Q: The target is a DUF2635 domain-containing protein from Rhodospirillaceae: MFVIPAPAGADLPGTHLRVLDPDTGRALPETGAEVPATPYWLRRLAEGDVIVPAPARPRKSAQE

The starting antibody Fv, numbered sequentially along each chain, is: VH: EVQLVESGGGLVQPGGSLRLSCAASGFDVLNRRIHWVRQAPGKGLEWVASIHALLELTSYADSVKGRFTISADTSKNTAYLQMNSLRAEDTAVYYCARGRSRSRDEPPGQPNKAFAYWGQGTLVTVSS VL: DIQMTQSPSSLSASVGDRVTITCRASQSISSGVAWYQQKPGKAPKLLIYSDSNLQSGVPSRFSGSRSGTDFTLTISSLQPEDFATYYCQQDDGDTVTFGQGTKVEIK

Folding the sequences together gives this model.
Amino acid sequence: MFVIPAPAGADLPGTHLRVLDPDTGRALPETGAEVPATPYWLRRLAEGDVIVPAPARPRKSAQE
Amino acid sequence: EVQLVESGGGLVQPGGSLRLSCAASGFDVLNRRIHWVRQAPGKGLEWVASIHALLELTSYADSVKGRFTISADTSKNTAYLQMNSLRAEDTAVYYCARGRSRSRDEPPGQPNKAFAYWGQGTLVTVSS
Amino acid sequence: DIQMTQSPSSLSASVGDRVTITCRASQSISSGVAWYQQKPGKAPKLLIYSDSNLQSGVPSRFSGSRSGTDFTLTISSLQPEDFATYYCQQDDGDTVTFGQGTKVEIK
């Protein structure tokens, strides 16, 4: 599944949480990465540490 | 500028139904748990239900299981609480709430349901 | 389920007093405890998260601590705006539990 690190605080666009990838030993890129649906990554989703980018919706821009 | 706004409260007879809405802004409801917390007049806080829309995870307090249903419409960025078979003891102000945003250097993976964001509340009165 | 027993249920205090409120979990919890302040007619306000961390914008006279299953909120020097009801809260997996509340009143 493709995830990005969640924004750090709602008032700071462009600043993201530092989320460790345990398989690489490095932080998840701010642009995101494909990650496996392991208990670790599902827990990061459940706690809001990573997010799935919203798919393009009916609006003026395709980006989320 | 995370904001939560409840609506749909009102007066209803015992056995009736009511649907509450929690309109969210400043974040995508898809990716964050939304909670309902109620407070009966002169009483303490009681957690009612939660939803994680992406993971399709729902939880309910025992006091409302089988009568209340939490849901979300991600296209409207809104969570709902459908309340059926209402009783006098369901009379309360109903708040929706969201957990705090972690800071950049905070360790991930710890449960974090400390509610930093609350709506203004909506009053539900169940009386004959 | 974990019960949170808060004490005292109410207390009277004067401005400048040191106030201590205790919350006891019925069993060990791995997650942290949060503390809230609530004034009449208002939503609760988060003060402390993860036992002892001060939420942004909360005055430093508020502090929290943990000892075993006992969790403590301390107000080092009570101010007029601190007369309110205080709640502890835990989350253990899929559910959330609040203490019964402690009302802090003017003596």

All structures here are computed, so every effect on binding is a prediction rather than a measurement.

Do VH N31Y and N112Y together reduce the binder's hold on the target?

A: Yes, the predicted hold is greatly reduced. VH N31, in CDR-H1, packs against target I51 and hydrogen-bonds to the backbone of V52, while VH N112, in CDR-H3, only grazes target E47. With both tyrosines, the candidate has no reliable placement, and the pairing hides which change is responsible. The starting sequence remains the working design.

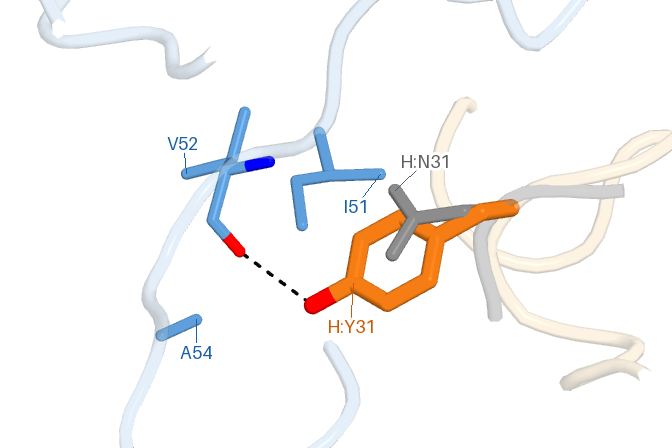
VH N31Y beside target I51, V52 and A54, with the old side chain gray, the new one orange and target residues blue. Here and below, any dashes link polar atoms that lie close in one sampled model; the text follows the consensus of the predictions, so the two can differ.

Q: Does VH N31L leave the target bound more firmly than the working design does?

A: No, far less firmly in the prediction, and its position on the target is uncertain. Leucine is close to asparagine in size but lacks the amide that bonds to the backbone of target V52. That suggests nonpolar packing alone is insufficient here, so N31 stays.

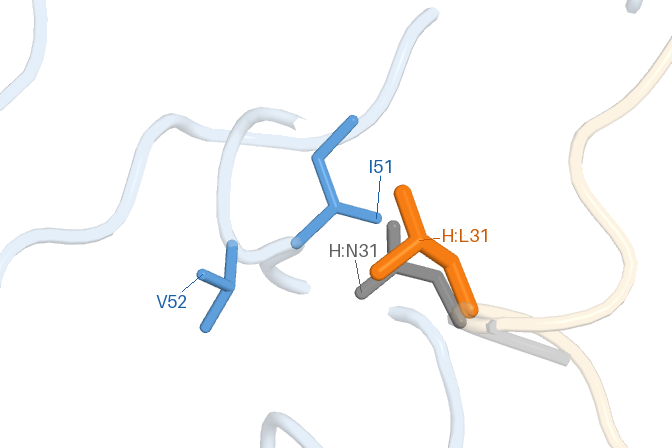
VH N31L, laid onto the earlier design's pose, near target I51 and V52.

Q: Suppose VH R32L is introduced. What happens to binding?

A: Probably little at all. Arginine and leucine both rest against target G48, so this CDR-H1 contact apparently needs no positive charge. With no predicted gain, the change is left out.

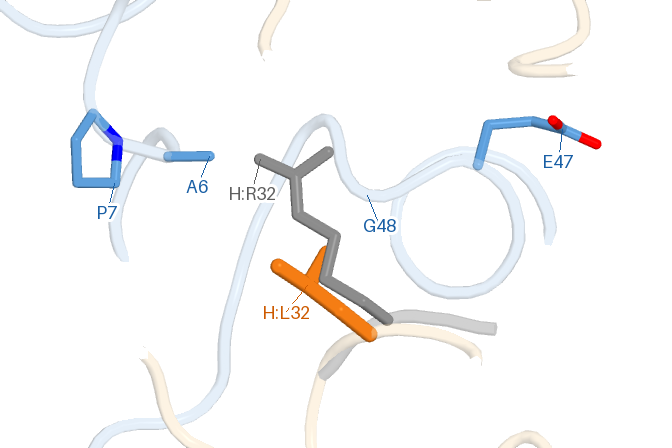
VH R32L with target A6, P7, E47 and G48.

Q: Rank VH R102Y against the working design: which binds more strongly?

A: The working design, by a wide predicted margin. VH R102, in CDR-H3, lies against target L17 and forms a salt bridge with D49. The tyrosine candidate finds no dependable pose, so the cause could be the lost charge, a poorly fitting ring, or both.

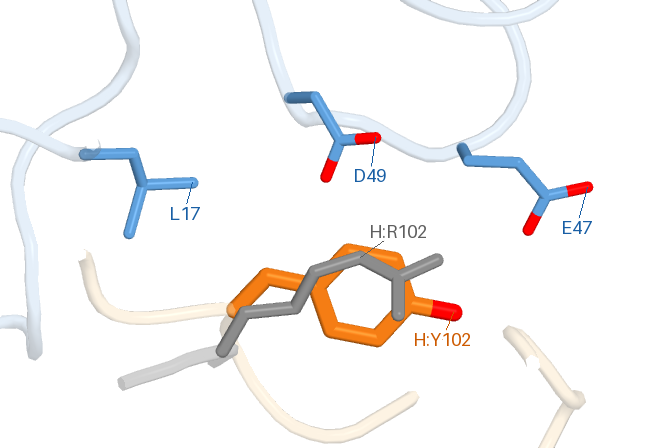
VH R102Y, superimposed on the earlier design's pose, with target L17, E47 and D49.

Q: Up, down or flat: binding after VH L55V?

A: Down, as modelled, so leucine stays. Both side chains at this CDR-H2 position touch L45 and A46 on a target helix, so the contacts alone don't explain the drop. The shorter valine may cover that nonpolar surface less snugly.

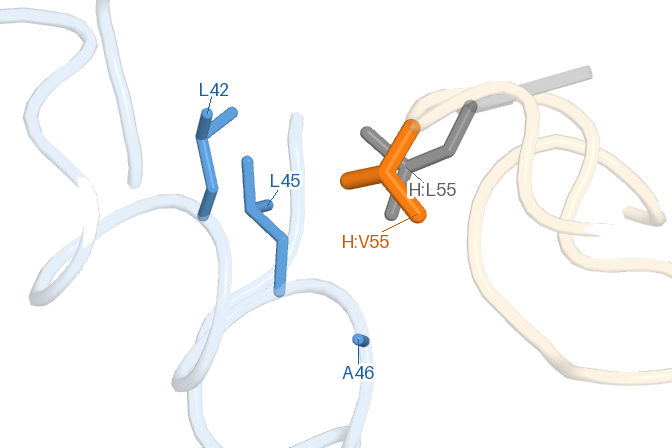
VH L55V next to target L42, L45 and A46.

Q: Imagine a version differing only by VH R104D. How does its affinity compare?

A: Predicted affinity is lower, and the change is dropped. VH R104, in CDR-H3, hydrogen-bonds to the backbone of target H16, packs on R18 and pairs with the charge of E30. The aspartate candidate has no clear pose. A short acidic side chain plausibly lacks both the reach and the charge for that job.

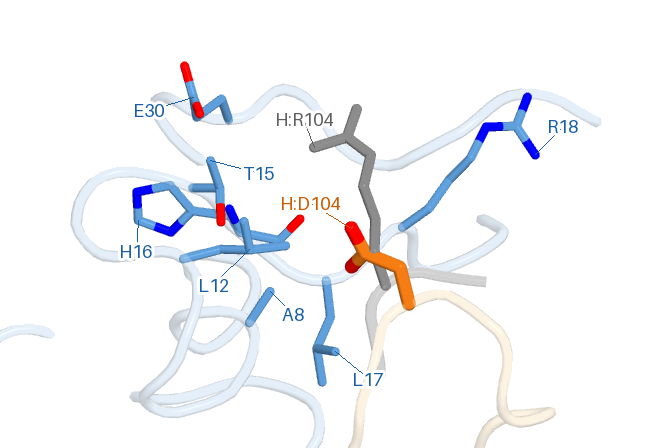
VH R104D among target H16, L17, R18 and E30.

Q: Do VH D28R and L54S together loosen the hold?

A: Yes, the computed hold is weaker, so neither is kept. VH D28, in CDR-H1, only brushes target A54, whereas VH L54, in CDR-H2, packs against target L45 and V52. The candidate cannot be placed with confidence. Serine gives up nonpolar bulk and arginine reverses a charge, but their effects can't be separated.

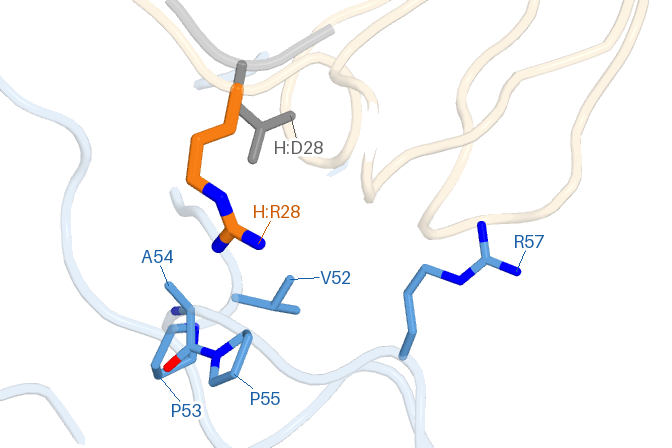
VH D28R near target V52, A54 and R57.

Q: Does VH N31Y on its own give a firmer grip than the working design?

A: No, the predicted grip is much weaker, again without a trustworthy pose. This change is therefore harmful even without VH N112Y. Like leucine, tyrosine seems unable to replace the small amide that meets the backbone of target V52.

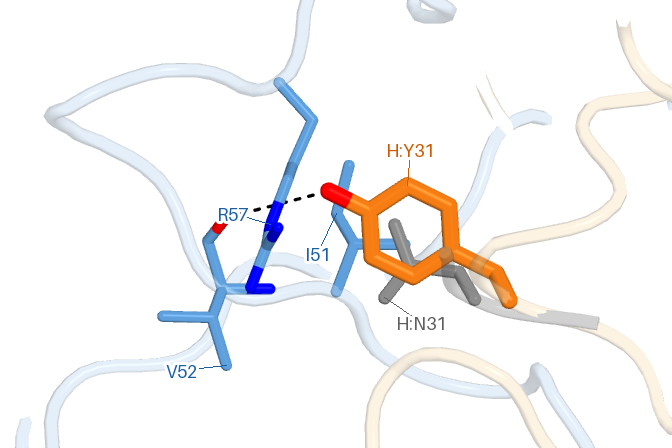
VH N31Y with target I51, V52 and R57.

Q: Suppose VH R104E goes in. What happens to binding?

A: It probably weakens, so the working design keeps arginine. Glutamate only skims target A8, H16, L17 and R18, without the hydrogen bond to H16 or the salt bridge to E30. Both acids fare poorly here, which suggests that extra length cannot make up for arginine's charge and hydrogen-bond donors.

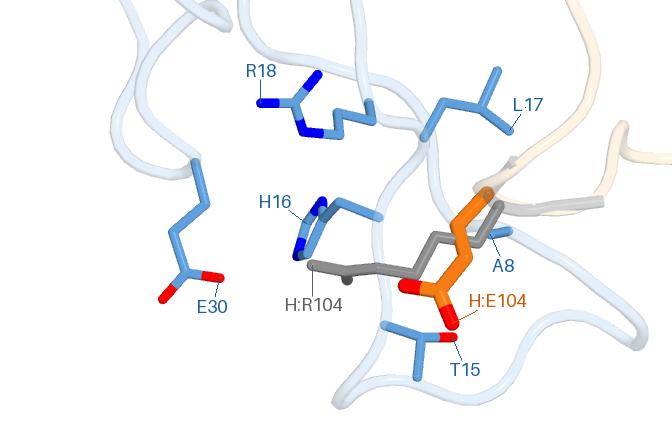
VH R104E beside target A8, H16, R18 and E30.

Q: Which binds more strongly, VH D28E or the working design?

A: The candidate appears stronger in the prediction. Where aspartate hardly reaches target A54, glutamate packs against it and forms a salt bridge with target R57. VH L30 also gains contact with target V52. One extra methylene seems to bring the same negative charge within reach of a partner. VH E28 joins the working design.

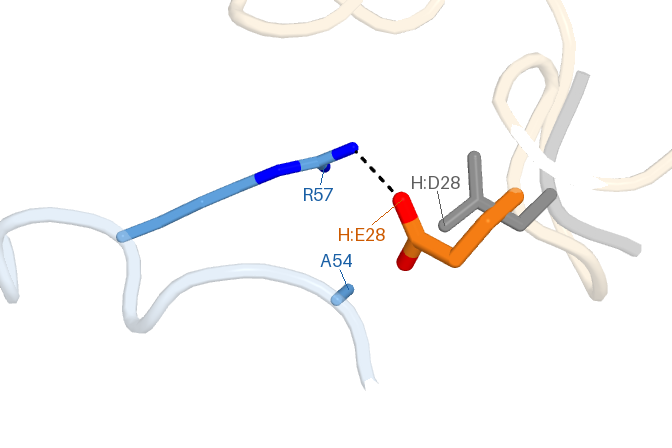
VH D28E with target A54 and R57.

Q: Binding after VH S103P: up, down or flat?

A: Down in the prediction, so serine stays. Either residue makes only glancing contact with target A8, G9 and L17, which leaves the loss unexplained. Proline may constrain this part of CDR-H3 unfavorably.

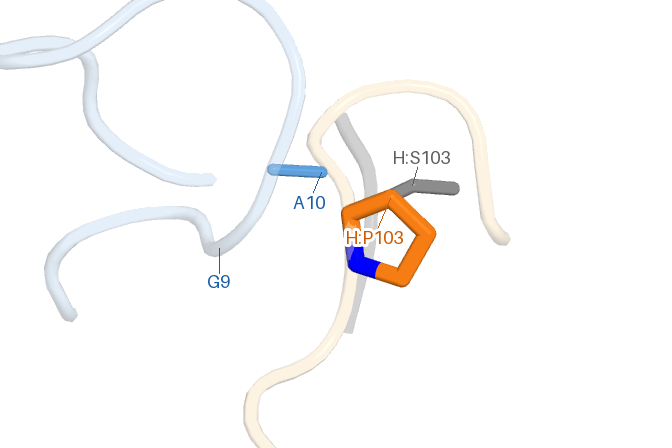
VH S103P near target G9 and A10.

Q: Imagine the working design with VH R104P and G109P. How does affinity compare?

A: It is expected to be lower, and both are set aside. VH P104 packs on target A8 and L12 and makes a backbone hydrogen bond with R18, while VH D105 gains a salt bridge to that arginine. However, the bridge to target E30 disappears, as do the backbone bonds from VH G109 to target R43 and D49. VH P108 also loses target D49, and VH N112 loses target E47. The losses seem to outweigh the gains, though neither proline can be singled out.

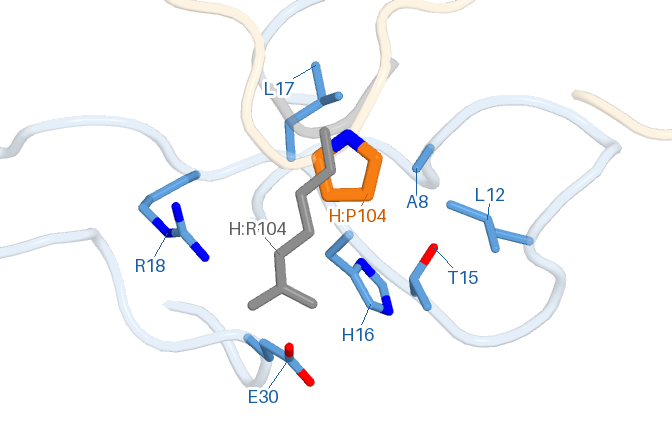
VH R104P with target A8, L12, R18 and E30.

Q: Does VH G109Y reduce the hold?

A: No, the modelled hold is about the same. Glycine's backbone bonds to target R43 and D49 give way to a tyrosine that hydrogen-bonds to target Y40 and packs on Y40 and R44. Packing against target D49 passes from VH P108 to VH R102. This looks like an even trade, and glycine is retained.

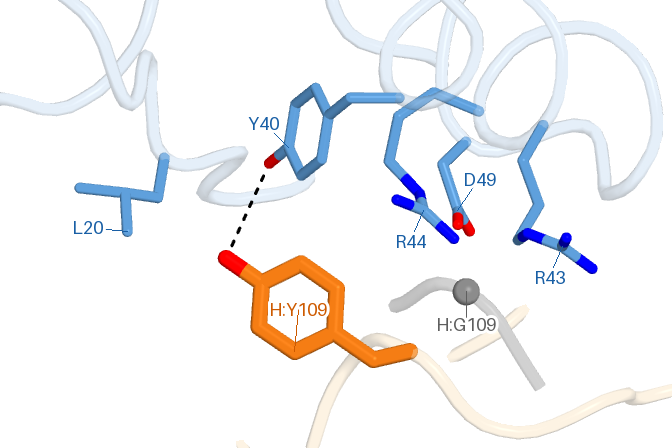
VH G109Y among target Y40, R43, R44 and D49.

Q: Is the target bound more firmly with VH R102L?

A: No, it is predicted to be bound far less firmly, so the change is dropped. In the working design, VH R102 makes a backbone hydrogen bond with target G9 besides contacting L17 and D49. The leucine candidate has no settled pose. As with tyrosine, removing the charge with nothing to compensate may be costly, or the shape may not suit the loop.

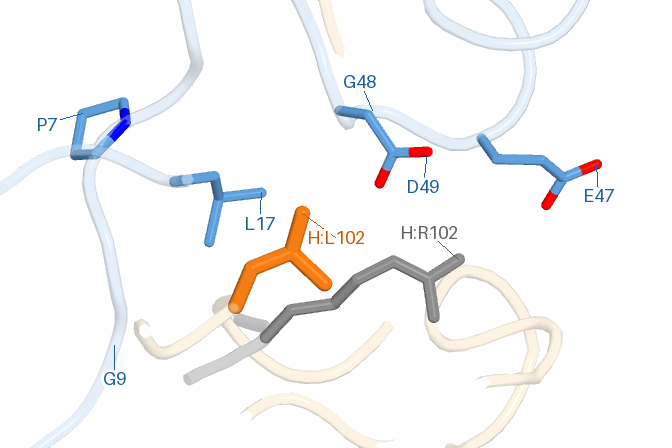
VH R102L, overlaid on the earlier design's pose, with target G9, L17 and D49.

Q: Suppose VH P108L is introduced. What happens?

A: Binding likely improves. Proline packs only on target D49, whereas leucine also reaches V19 and hydrogen-bonds through its backbone to R44. VH R102 adds packing on target D49 and VH R104 gains a backbone bond with target R18, although VH G109 loses its bond to D49. A longer nonpolar side chain and a freer backbone may seat CDR-H3 better. VH L108 joins E28 in the working design.

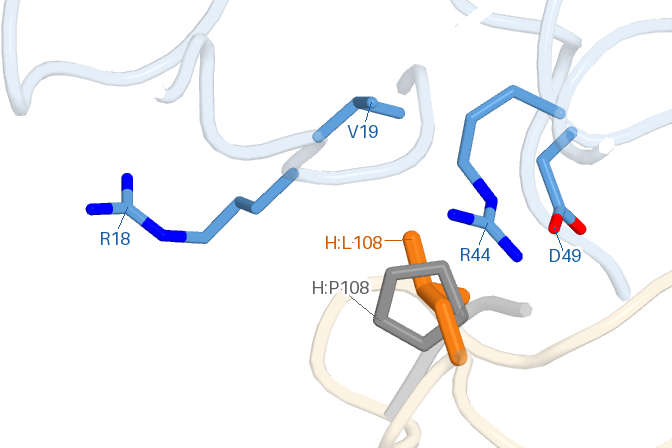
VH P108L with target R18, V19, R44 and D49.

Q: Rank VH L55Y against the working design.

A: The working design is predicted to be much stronger. Its leucine sits against target L45 and A46, while the tyrosine candidate has no convincing placement. With valine also weaker, this spot on the helix seems to call for something close to leucine's size and shape.

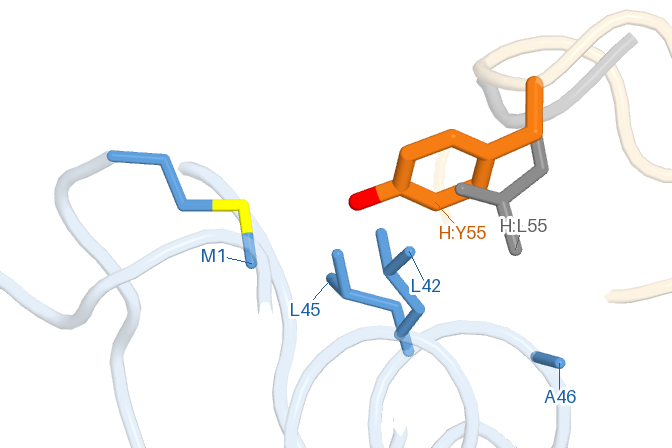
VH L55Y, placed on the earlier design's pose, beside target L42, L45 and A46.

Q: Up, down or flat with VH R32Y and R102P together?

A: Up, by the prediction, and both are kept. VH Y32 packs on target I51 instead of G48. VH P102 preserves the backbone bond to target G9 and the packing on L17, but gives up D49. VH K113 now forms a salt bridge with target D49 and packs on E47. Elsewhere, VH R33 loses its bridge to target E47, and the backbone bonds from VH T74 to target R57 and VH R104 to target R18 drop out.

Arginine at VH 102 is thus replaceable in this setting, perhaps because proline holds the loop in shape while lysine supplies the charge. Neither change appears alone, so neither can take the credit.

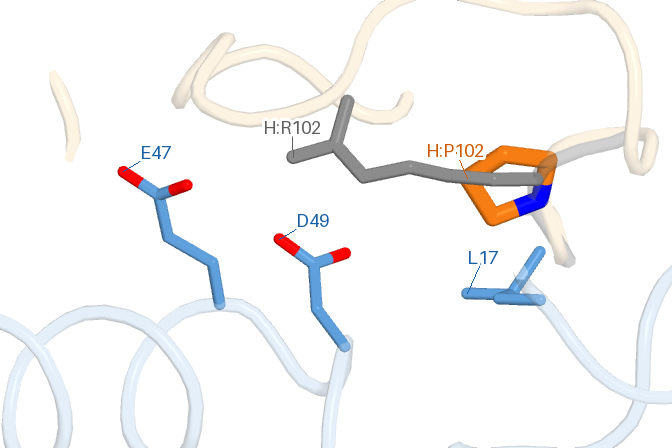
VH R102P with target L17, E47 and D49.

Q: Which design comes out best overall?

A: The one carrying VH D28E, R32Y, R102P and P108L, with VL unchanged. It has a confidently modelled interface and is predicted to bind far better than the starting design. Its sequence is: VH: EVQLVESGGGLVQPGGSLRLSCAASGFEVLNYRIHWVRQAPGKGLEWVASIHALLELTSYADSVKGRFTISADTSKNTAYLQMNSLRAEDTAVYYCARGRSPSRDEPLGQPNKAFAYWGQGTLVTVSS VL: DIQMTQSPSSLSASVGDRVTITCRASQSISSGVAWYQQKPGKAPKLLIYSDSNLQSGVPSRFSGSRSGTDFTLTISSLQPEDFATYYCQQDDGDTVTFGQGTKVEIK

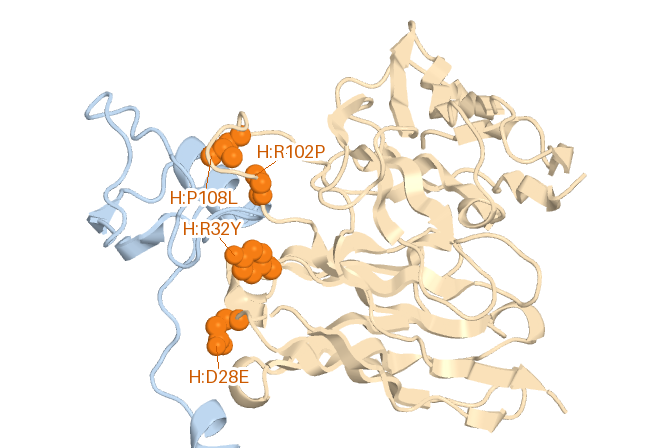
The whole final complex, with the target pale blue, the binder pale orange and side chains that differ from the start as orange spheres.

Q: What does this target want from a binder?

A: The predictions favor an interface carried by the three VH loops. In CDR-H1, that means the small amide of N31 against the backbone of target V52, with L30 and Y32 covering target V52 and I51. Glutamate is preferred to aspartate at VH 28, although in the final model it packs on target A54 without the earlier bridge to R57. In CDR-H2, H52, L54 and L55 meet the target helix around L45 and A46, combining a hydrogen bond with nonpolar packing.

CDR-H3 does best with nonpolar P102 and L108 over target L17, L108 also reaching V19, and with complementary charges nearby: VH R104 for target E30, VH D105 for target R18 and VH K113 for target D49.

The predictions argue against leucine or tyrosine at VH 31 and 102, valine or tyrosine at VH 55, acids at VH 104 and proline at VH 103. Proline at VH 102 is supported only in company with VH Y32.